Q: The target is the putative gamma-glutamylcyclotransferase PH0828: MSYKEKSVRIAVYGTLRKGKPLHWYLKGAKFLGEDWIEGYQLYFEYLPYAVKGKGKLKVEVYEVDKETFERINEIEIGTGYRLVEVSTKFGKAFLWEWGSKPRGKRIKSGDFDEIR

The starting binder is this nanobody, with both chains numbered sequentially: ELQLVESGGGLVQAGGSLTVSCAASGRTSGLIVMGWSRQAPGKERELVAGILASGIIHYADTVKGRFTISRDNAKNTLYLQMNSLKPEDTAMYYCAAVIRNRNRLRILYWGQGTQVTVSG

A: All structures and binding effects here are predictions, not experimental measurements.

Q: Does H58L make the nanobody bind the target better?

A: No, it is predicted to bind worse. In the binder's CDR2 loop, H58 rests against target W24 and K27. With leucine there is no reliable pose to inspect, but a branched side chain may fit that surface less well than a flat ring. The starting design remains the baseline.

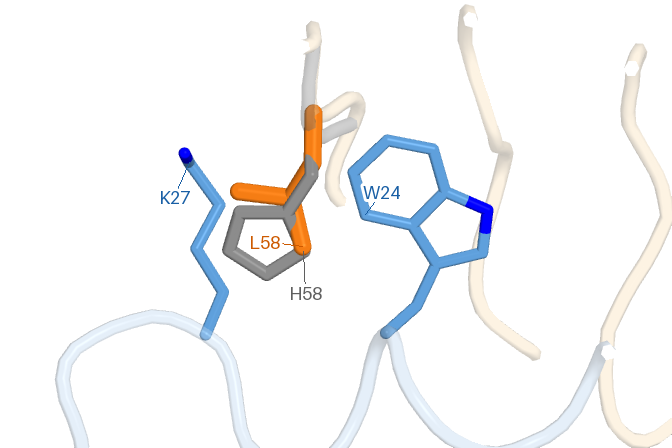
H58L beside target W24 and K27, with the old side chain in gray, the new one in orange and target residues in blue. Here and below, any dashes link polar atoms that lie close in one sampled model; a bond that most other predictions lack is treated as absent in the text.

Q: Does R106L leave binding intact?

A: Yes, predicted binding is essentially untouched. R106 in CDR3 lies against target L22, L47, I75 and T79, with a salt bridge to E76 and a hydrogen bond to T79. Leucine keeps only target L47, while binder R100 gains contact with target G78. The contacts don't explain why so much loss costs so little. The baseline keeps R106.

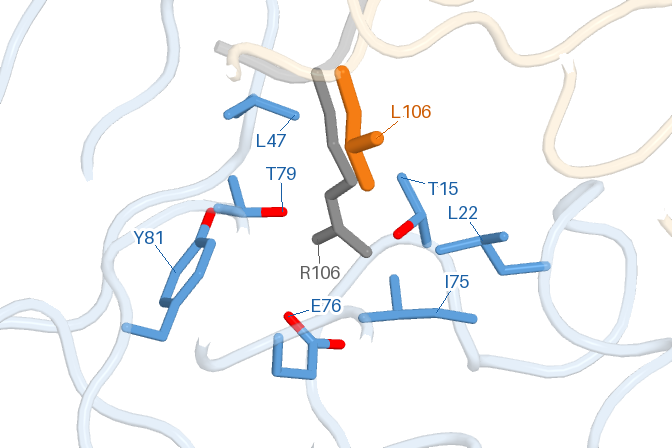
R106L among target T15, L22, L47, I75, E76, T79 and Y81.

Q: Is binding lower or higher after I56E?

A: Higher, by prediction. I56 in CDR2 has no steady partner, whereas glutamate forms a salt bridge with target R71. That charge pairing probably drives the gain, though binder L105 also settles against target T79 and W98, and binder D61 loses its salt bridge to target K27. I56E joins the baseline.

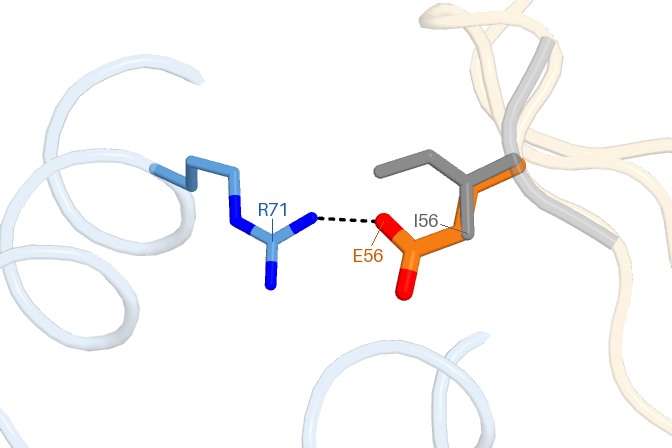
I56E next to target R71.

Q: Is the I32W+L105Y mutant a poorer binder than the baseline?

A: Yes, it is modelled as poorer. I32 in CDR1 touches target L22, Y25 and I75, and its backbone hydrogen-bonds to Y25. Tryptophan loses both links to that tyrosine, and binder A53 loses its backbone bond to it too. In CDR3, L105 lies on target T79, Y81 and W98, while Y105 only grazes target R103. Either larger ring could be at fault, and neither is kept.

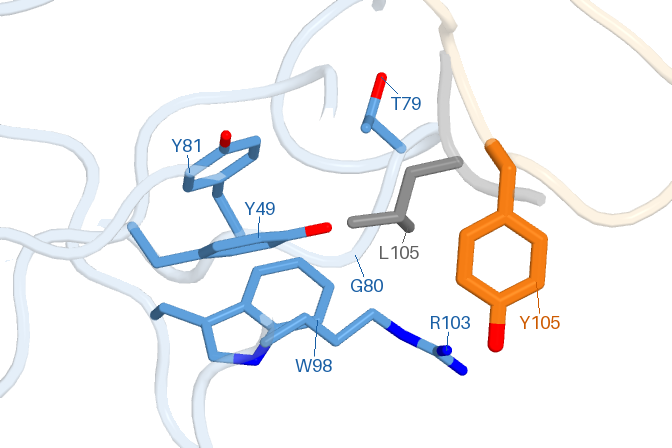
L105Y with target Y49, T79, G80, Y81, W98 and R103.

Q: With E56 in place, does R106L improve binding?

A: No, computed binding stays about the same. Leucine gives up target I75 and the salt bridge to E76, and sits against target L47 and T79. Binder R100 gains a hydrogen bond to target T79, perhaps compensating, although binder A53 loses its bond to target Y25 and binder L105 leaves target T79 and W98. R106 stays.

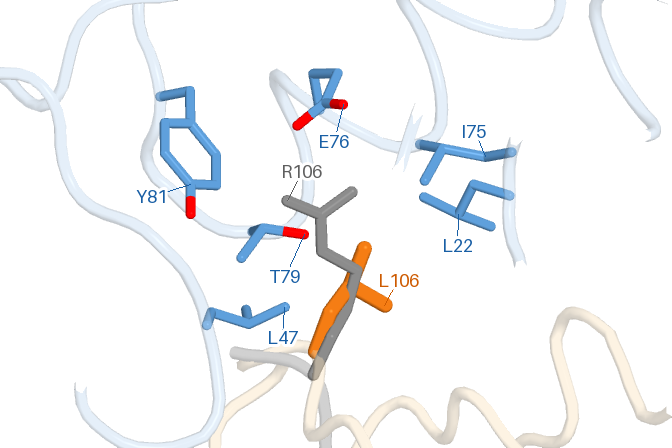
R106L with target L22, L47, I75, E76, T79 and Y81.

Q: Does R104G+I107F leave binding intact?

A: Yes, and it is predicted to improve it. Contact with target Y46 passes between these CDR3 positions: R104 supplies it beforehand, with I107 hardly reaching, and F107 supplies it afterward, while G104 just brushes target G78. An aromatic ring suits a tyrosine partner, and glycine may help the loop turn, but their contributions can't be separated. Both enter the baseline.

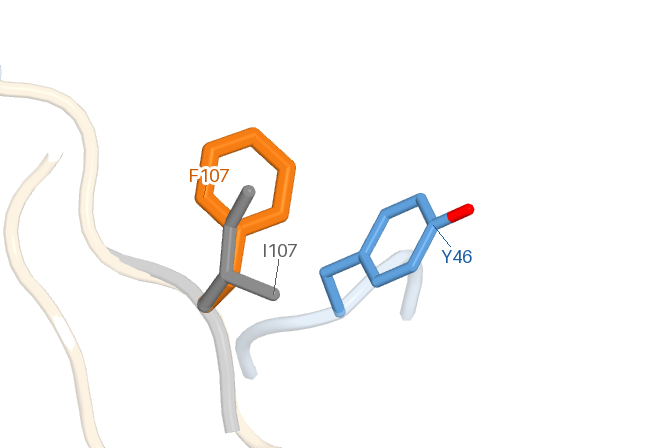
I107F beside target Y46.

Q: Is binding lower or higher after V98L?

A: Lower, in the prediction. V98 in CDR3 meets target P21 and L22, and leucine keeps only L22. Binder A96 also loses target P21, and binder L52 loses target W24. The longer side chain may nudge its neighbours off this hydrophobic patch, and valine stays.

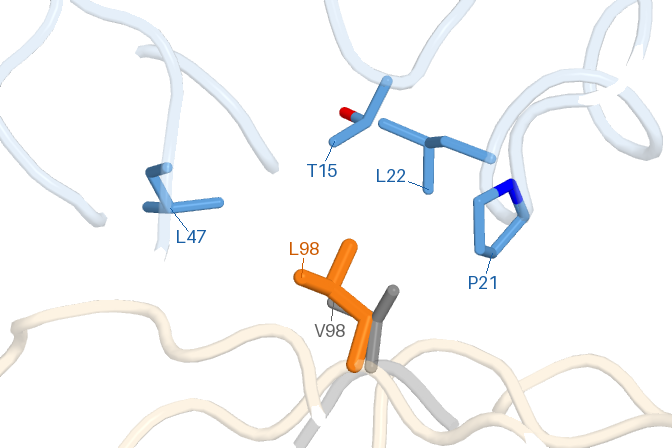
V98L with target T15, P21, L22 and L47.

Q: Is the H58M mutant a poorer binder than the baseline?

A: No, it is predicted to be equivalent. Methionine lies against target W24 and K27 just as histidine does, so a ring isn't essential here. Its flexible, unbranched chain may adapt where leucine cannot. The baseline retains H58.

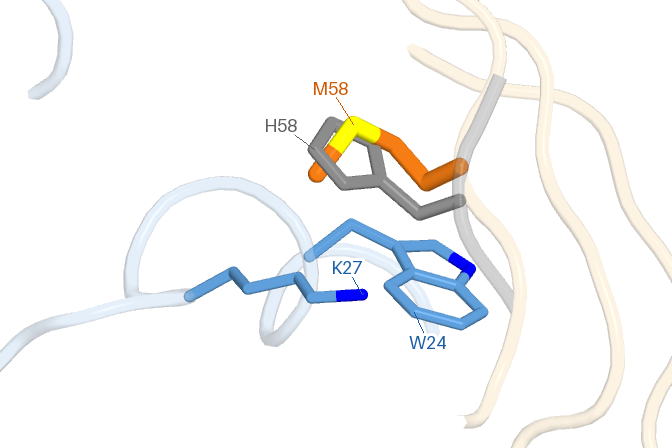
H58M beside target W24 and K27.

Q: Does E56Q+F107V make it bind better?

A: No, modelled binding is worse. Neutral glutamine cannot keep the salt bridge and only skims target R71. V107 still touches target Y46, but binder R100 loses a hydrogen bond to the backbone of target I75. The missing charge is a likely cause, given the gain from I56E, though the smaller valine may contribute. Both mutations are dropped.

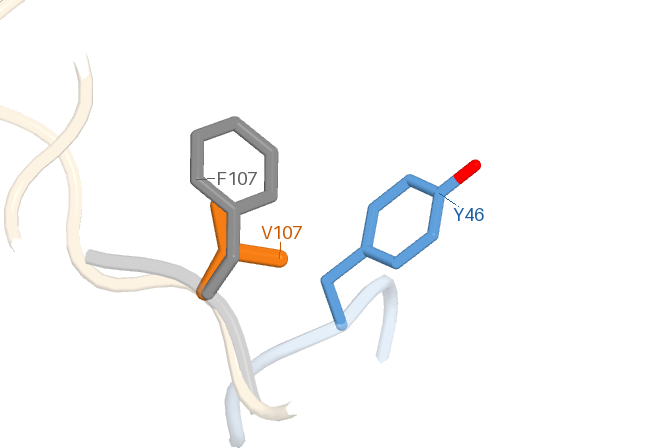
F107V beside target Y46.

Q: Does L108E leave binding intact?

A: Yes, and predicted binding improves greatly. This CDR3 position touches target P21 either way, and glutamate actually loses a backbone-to-backbone hydrogen bond with target Y46. Elsewhere, binder V33 gains target W24, binder D61 regains its salt bridge to target K27, and binder R106 hydrogen-bonds to target T15. Binder K64 also ends its close, like-charge approach to target K27.

A negative charge may suit the neighbourhood of target K20 and R116, but no salt bridge to either appears, so the glutamate's own contacts don't explain the large gain. L108E becomes part of the baseline.

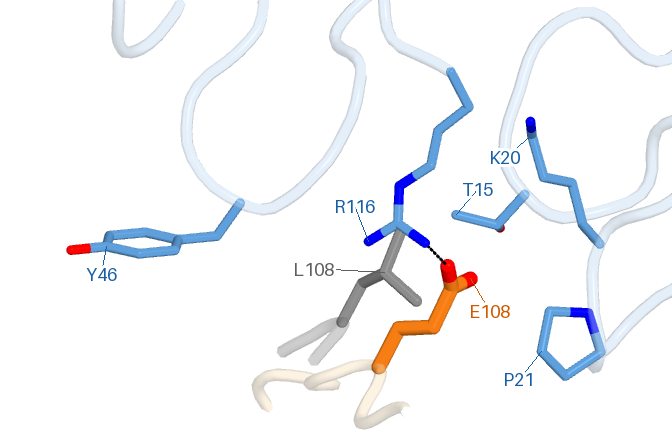
L108E with target T15, K20, P21, Y46 and R116.

Q: Is binding lower or higher after F107L?

A: Neither; it is computed to be essentially the same. Leucine scarcely reaches target Y46, where phenylalanine makes steady contact. Meanwhile binder R100 gains hydrogen bonds to target T79 and the backbone of G78, which may offset the loss. F107 stays, though its ring appears replaceable.

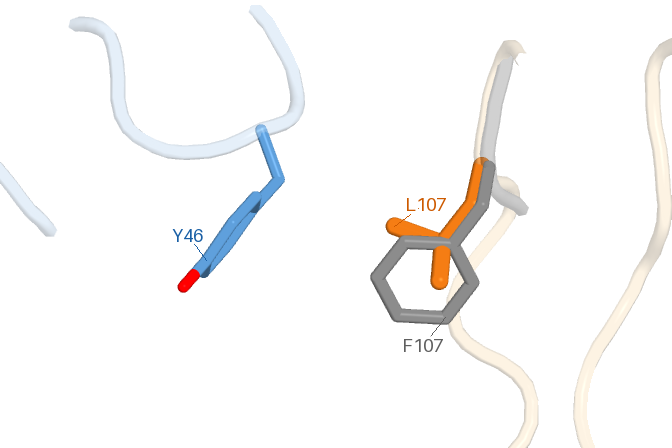
F107L beside target Y46.

Q: Is A53V+F107V a poorer binder than the baseline?

A: Yes, it is predicted to be poorer. The backbone of A53 in CDR2 hydrogen-bonds to target Y25, which V53 merely brushes, and V107 has no lasting contact with the target. New bonds from binder R100 to target G78 and T79 apparently don't make up the difference. Either mutation could be responsible, and neither is carried forward.

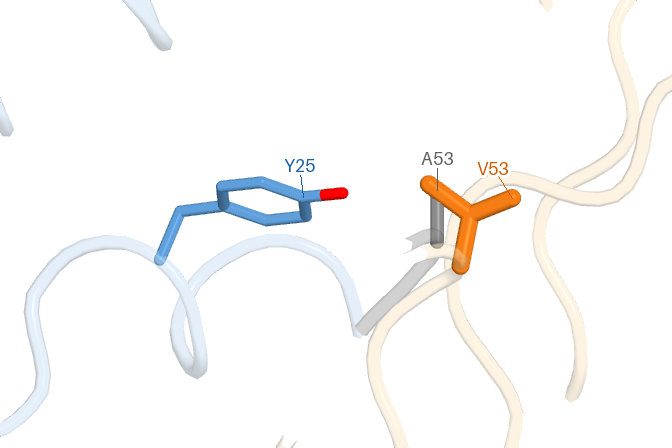
A53V beside target Y25.

Q: Does Y59T make it bind better?

A: No, expected binding stays about the same. This CDR2 residue hydrogen-bonds to target K27 through its backbone, and threonine preserves that bond, which is probably why the swap matters little. The baseline keeps Y59.

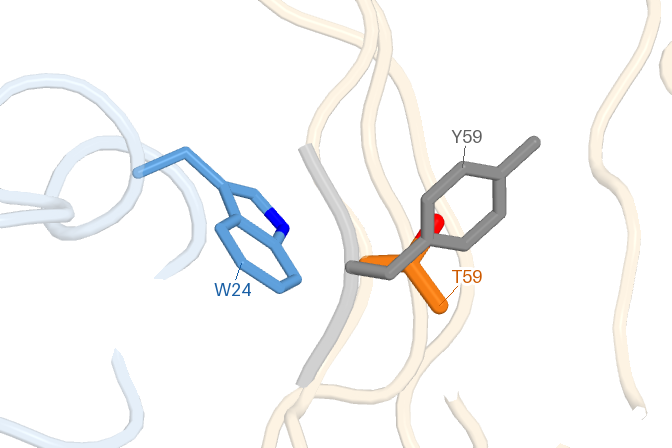
Y59T with target W24.

Q: Does V33F leave binding intact?

A: No, it severely impairs predicted binding. V33 in CDR1 nestles among target P21, L22 and W24. The phenylalanine mutant has no dependable placement on the target, plausibly because the ring is too large for a space that valine already fills. V33 stays.

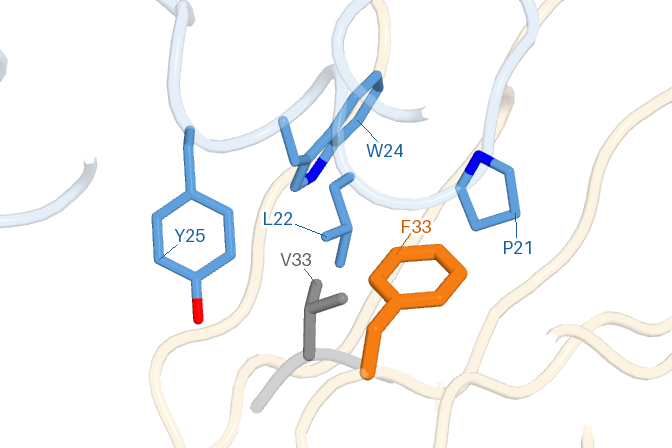
V33F among target P21, L22, W24 and Y25.

Q: Is binding lower or higher after A96G+R106F?

A: Much lower, by prediction. A96, at the base of CDR3, touches target P21. Binder R106 hydrogen-bonds to target T15 and T79, pairs with target E76 and lies along target L47 and I75. The mutant loses a methyl group at one site and swaps a flexible, charged chain for a rigid ring at the other, and its pose is uncertain. Leucine is tolerated at 106 in earlier baselines, so lost charge alone is a doubtful explanation. Neither mutation is isolated, and neither is kept.

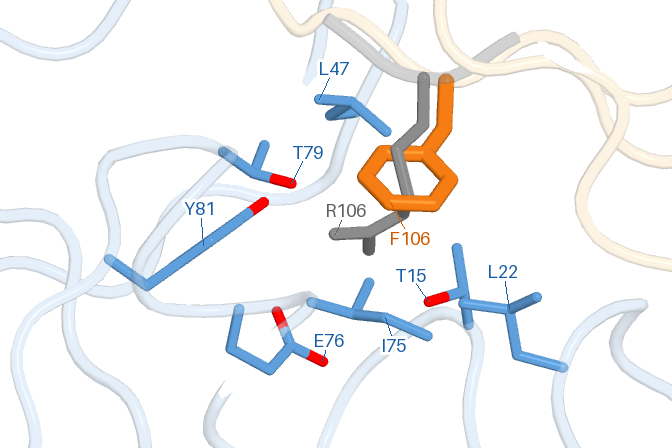
R106F among target T15, L22, L47, I75, E76, T79 and Y81.

Q: Is the I32F+G50A mutant a poorer binder than the baseline?

A: Yes, it is modelled as far poorer. Binder I32 fits against target Y25 and I75, while G50 in CDR2 just meets target W24. The mutant's contacts can't be read with confidence. A ring at 32 or a methyl group at 50 could crowd the interface, and this pair doesn't tell them apart. The baseline is unchanged.

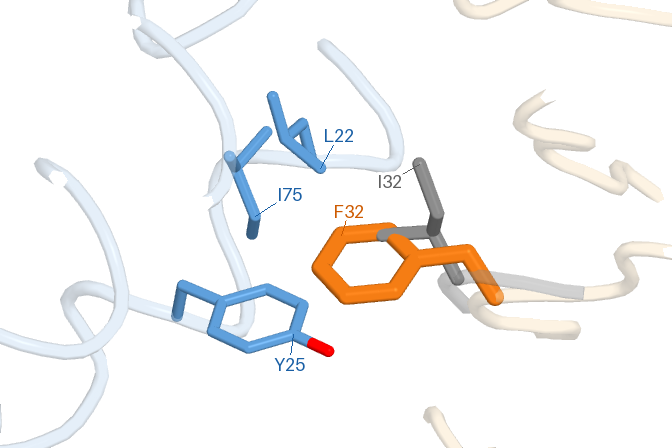
I32F with target L22, Y25 and I75, the mutant laid onto the baseline's pose.

Q: Does A96R make it bind better?

A: No, it is predicted to bind far worse. Alanine offers a small nonpolar surface to the ring of target P21. Arginine is long and charged, so it probably finds neither room nor a partner there, though no trustworthy pose is available to confirm that. A96 stays.

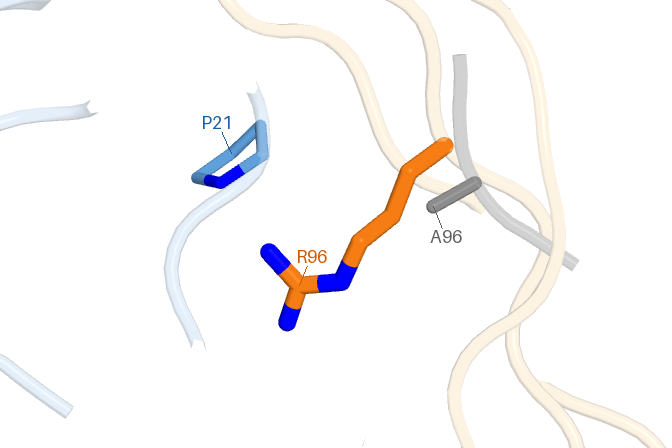
A96R beside target P21.

Q: Does G50Q leave binding intact?

A: No, computed binding falls sharply, and no convincing bound arrangement emerges. Glycine's contact with target W24 is slight, but its value may lie in having no side chain, leaving room for the tryptophan to rest against neighbouring binder residues. Glutamine would intrude on that room. G50 stays.

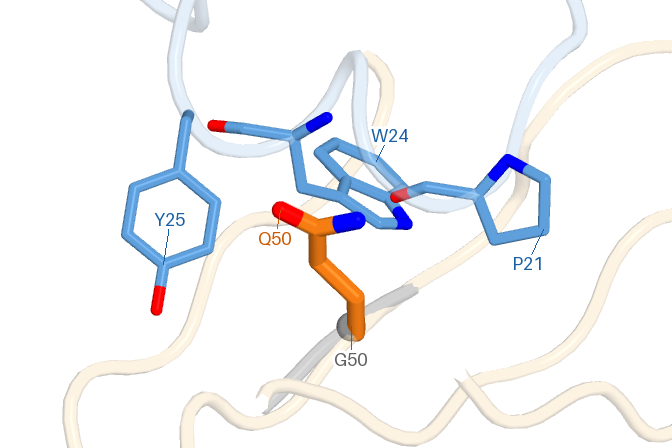
G50Q with target P21, W24 and Y25, the mutant laid onto the baseline's pose.

Q: Is binding lower or higher after G50M?

A: Far lower, in the prediction. The binder shifts, and position 50 leaves target W24 to touch target F44. Binder I32 loses its packing and hydrogen bond with target Y25, and binder V33 loses target P21. Since polar and nonpolar replacements both fare badly, size is the likely problem. The baseline keeps glycine.

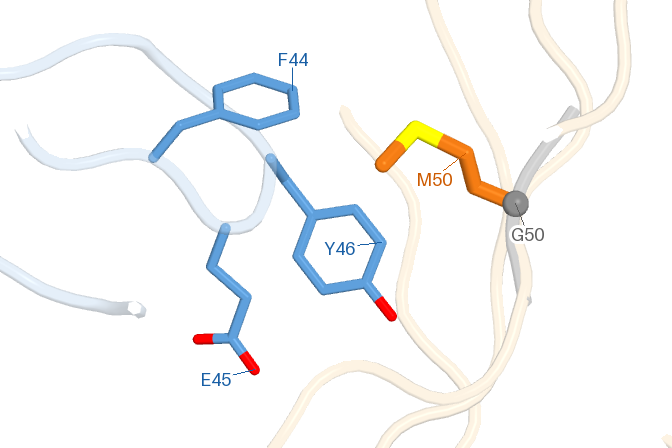
G50M with target F44, E45 and Y46, the old binder laid onto the new pose.

Q: Which design is best overall?

A: The one carrying I56E+R104G+I107F+L108E, which is predicted to bind far better than the start and has a confidently modelled interface: ELQLVESGGGLVQAGGSLTVSCAASGRTSGLIVMGWSRQAPGKERELVAGILASGEIHYADTVKGRFTISRDNAKNTLYLQMNSLKPEDTAMYYCAAVIRNRNGLRFEYWGQGTQVTVSG

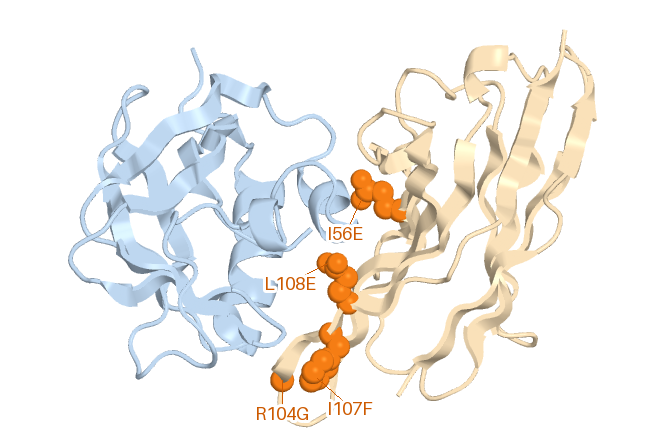
The final complex, with the target in pale blue, the binder in pale orange and side chains that differ from the start as orange spheres.

Q: What does this target want from a binder?

A: The predictions favor a close fit around target P21, L22, W24 and Y25. Binder V33, A96, V98 and W110 surround the proline, binder L47, L52 and H58 meet the tryptophan, and the backbones of binder I32 and A53 hydrogen-bond to the tyrosine. This core prefers compact residues: valine at binder positions 33 and 98, alanine at 96 and glycine at 50. Position 58 accepts histidine or methionine but fares worse with leucine.

Around that core, they favor glutamate at binder position 56, facing target R71, and especially at 108. Beside target Y46, binder position 107 takes phenylalanine or leucine, with glycine at 104. Binder R106 makes extensive contacts, yet leucine does about as well in earlier baselines, so a long contact list doesn't prove a residue essential.

The main thing to avoid is extra bulk at binder positions 33, 50, 96 and 98. Aromatic residues at 32, 105 or 106, valine at 53 or 107, glutamine at 56 and glycine at 96 also accompany weaker predicted binding, though that evidence comes only from paired mutations.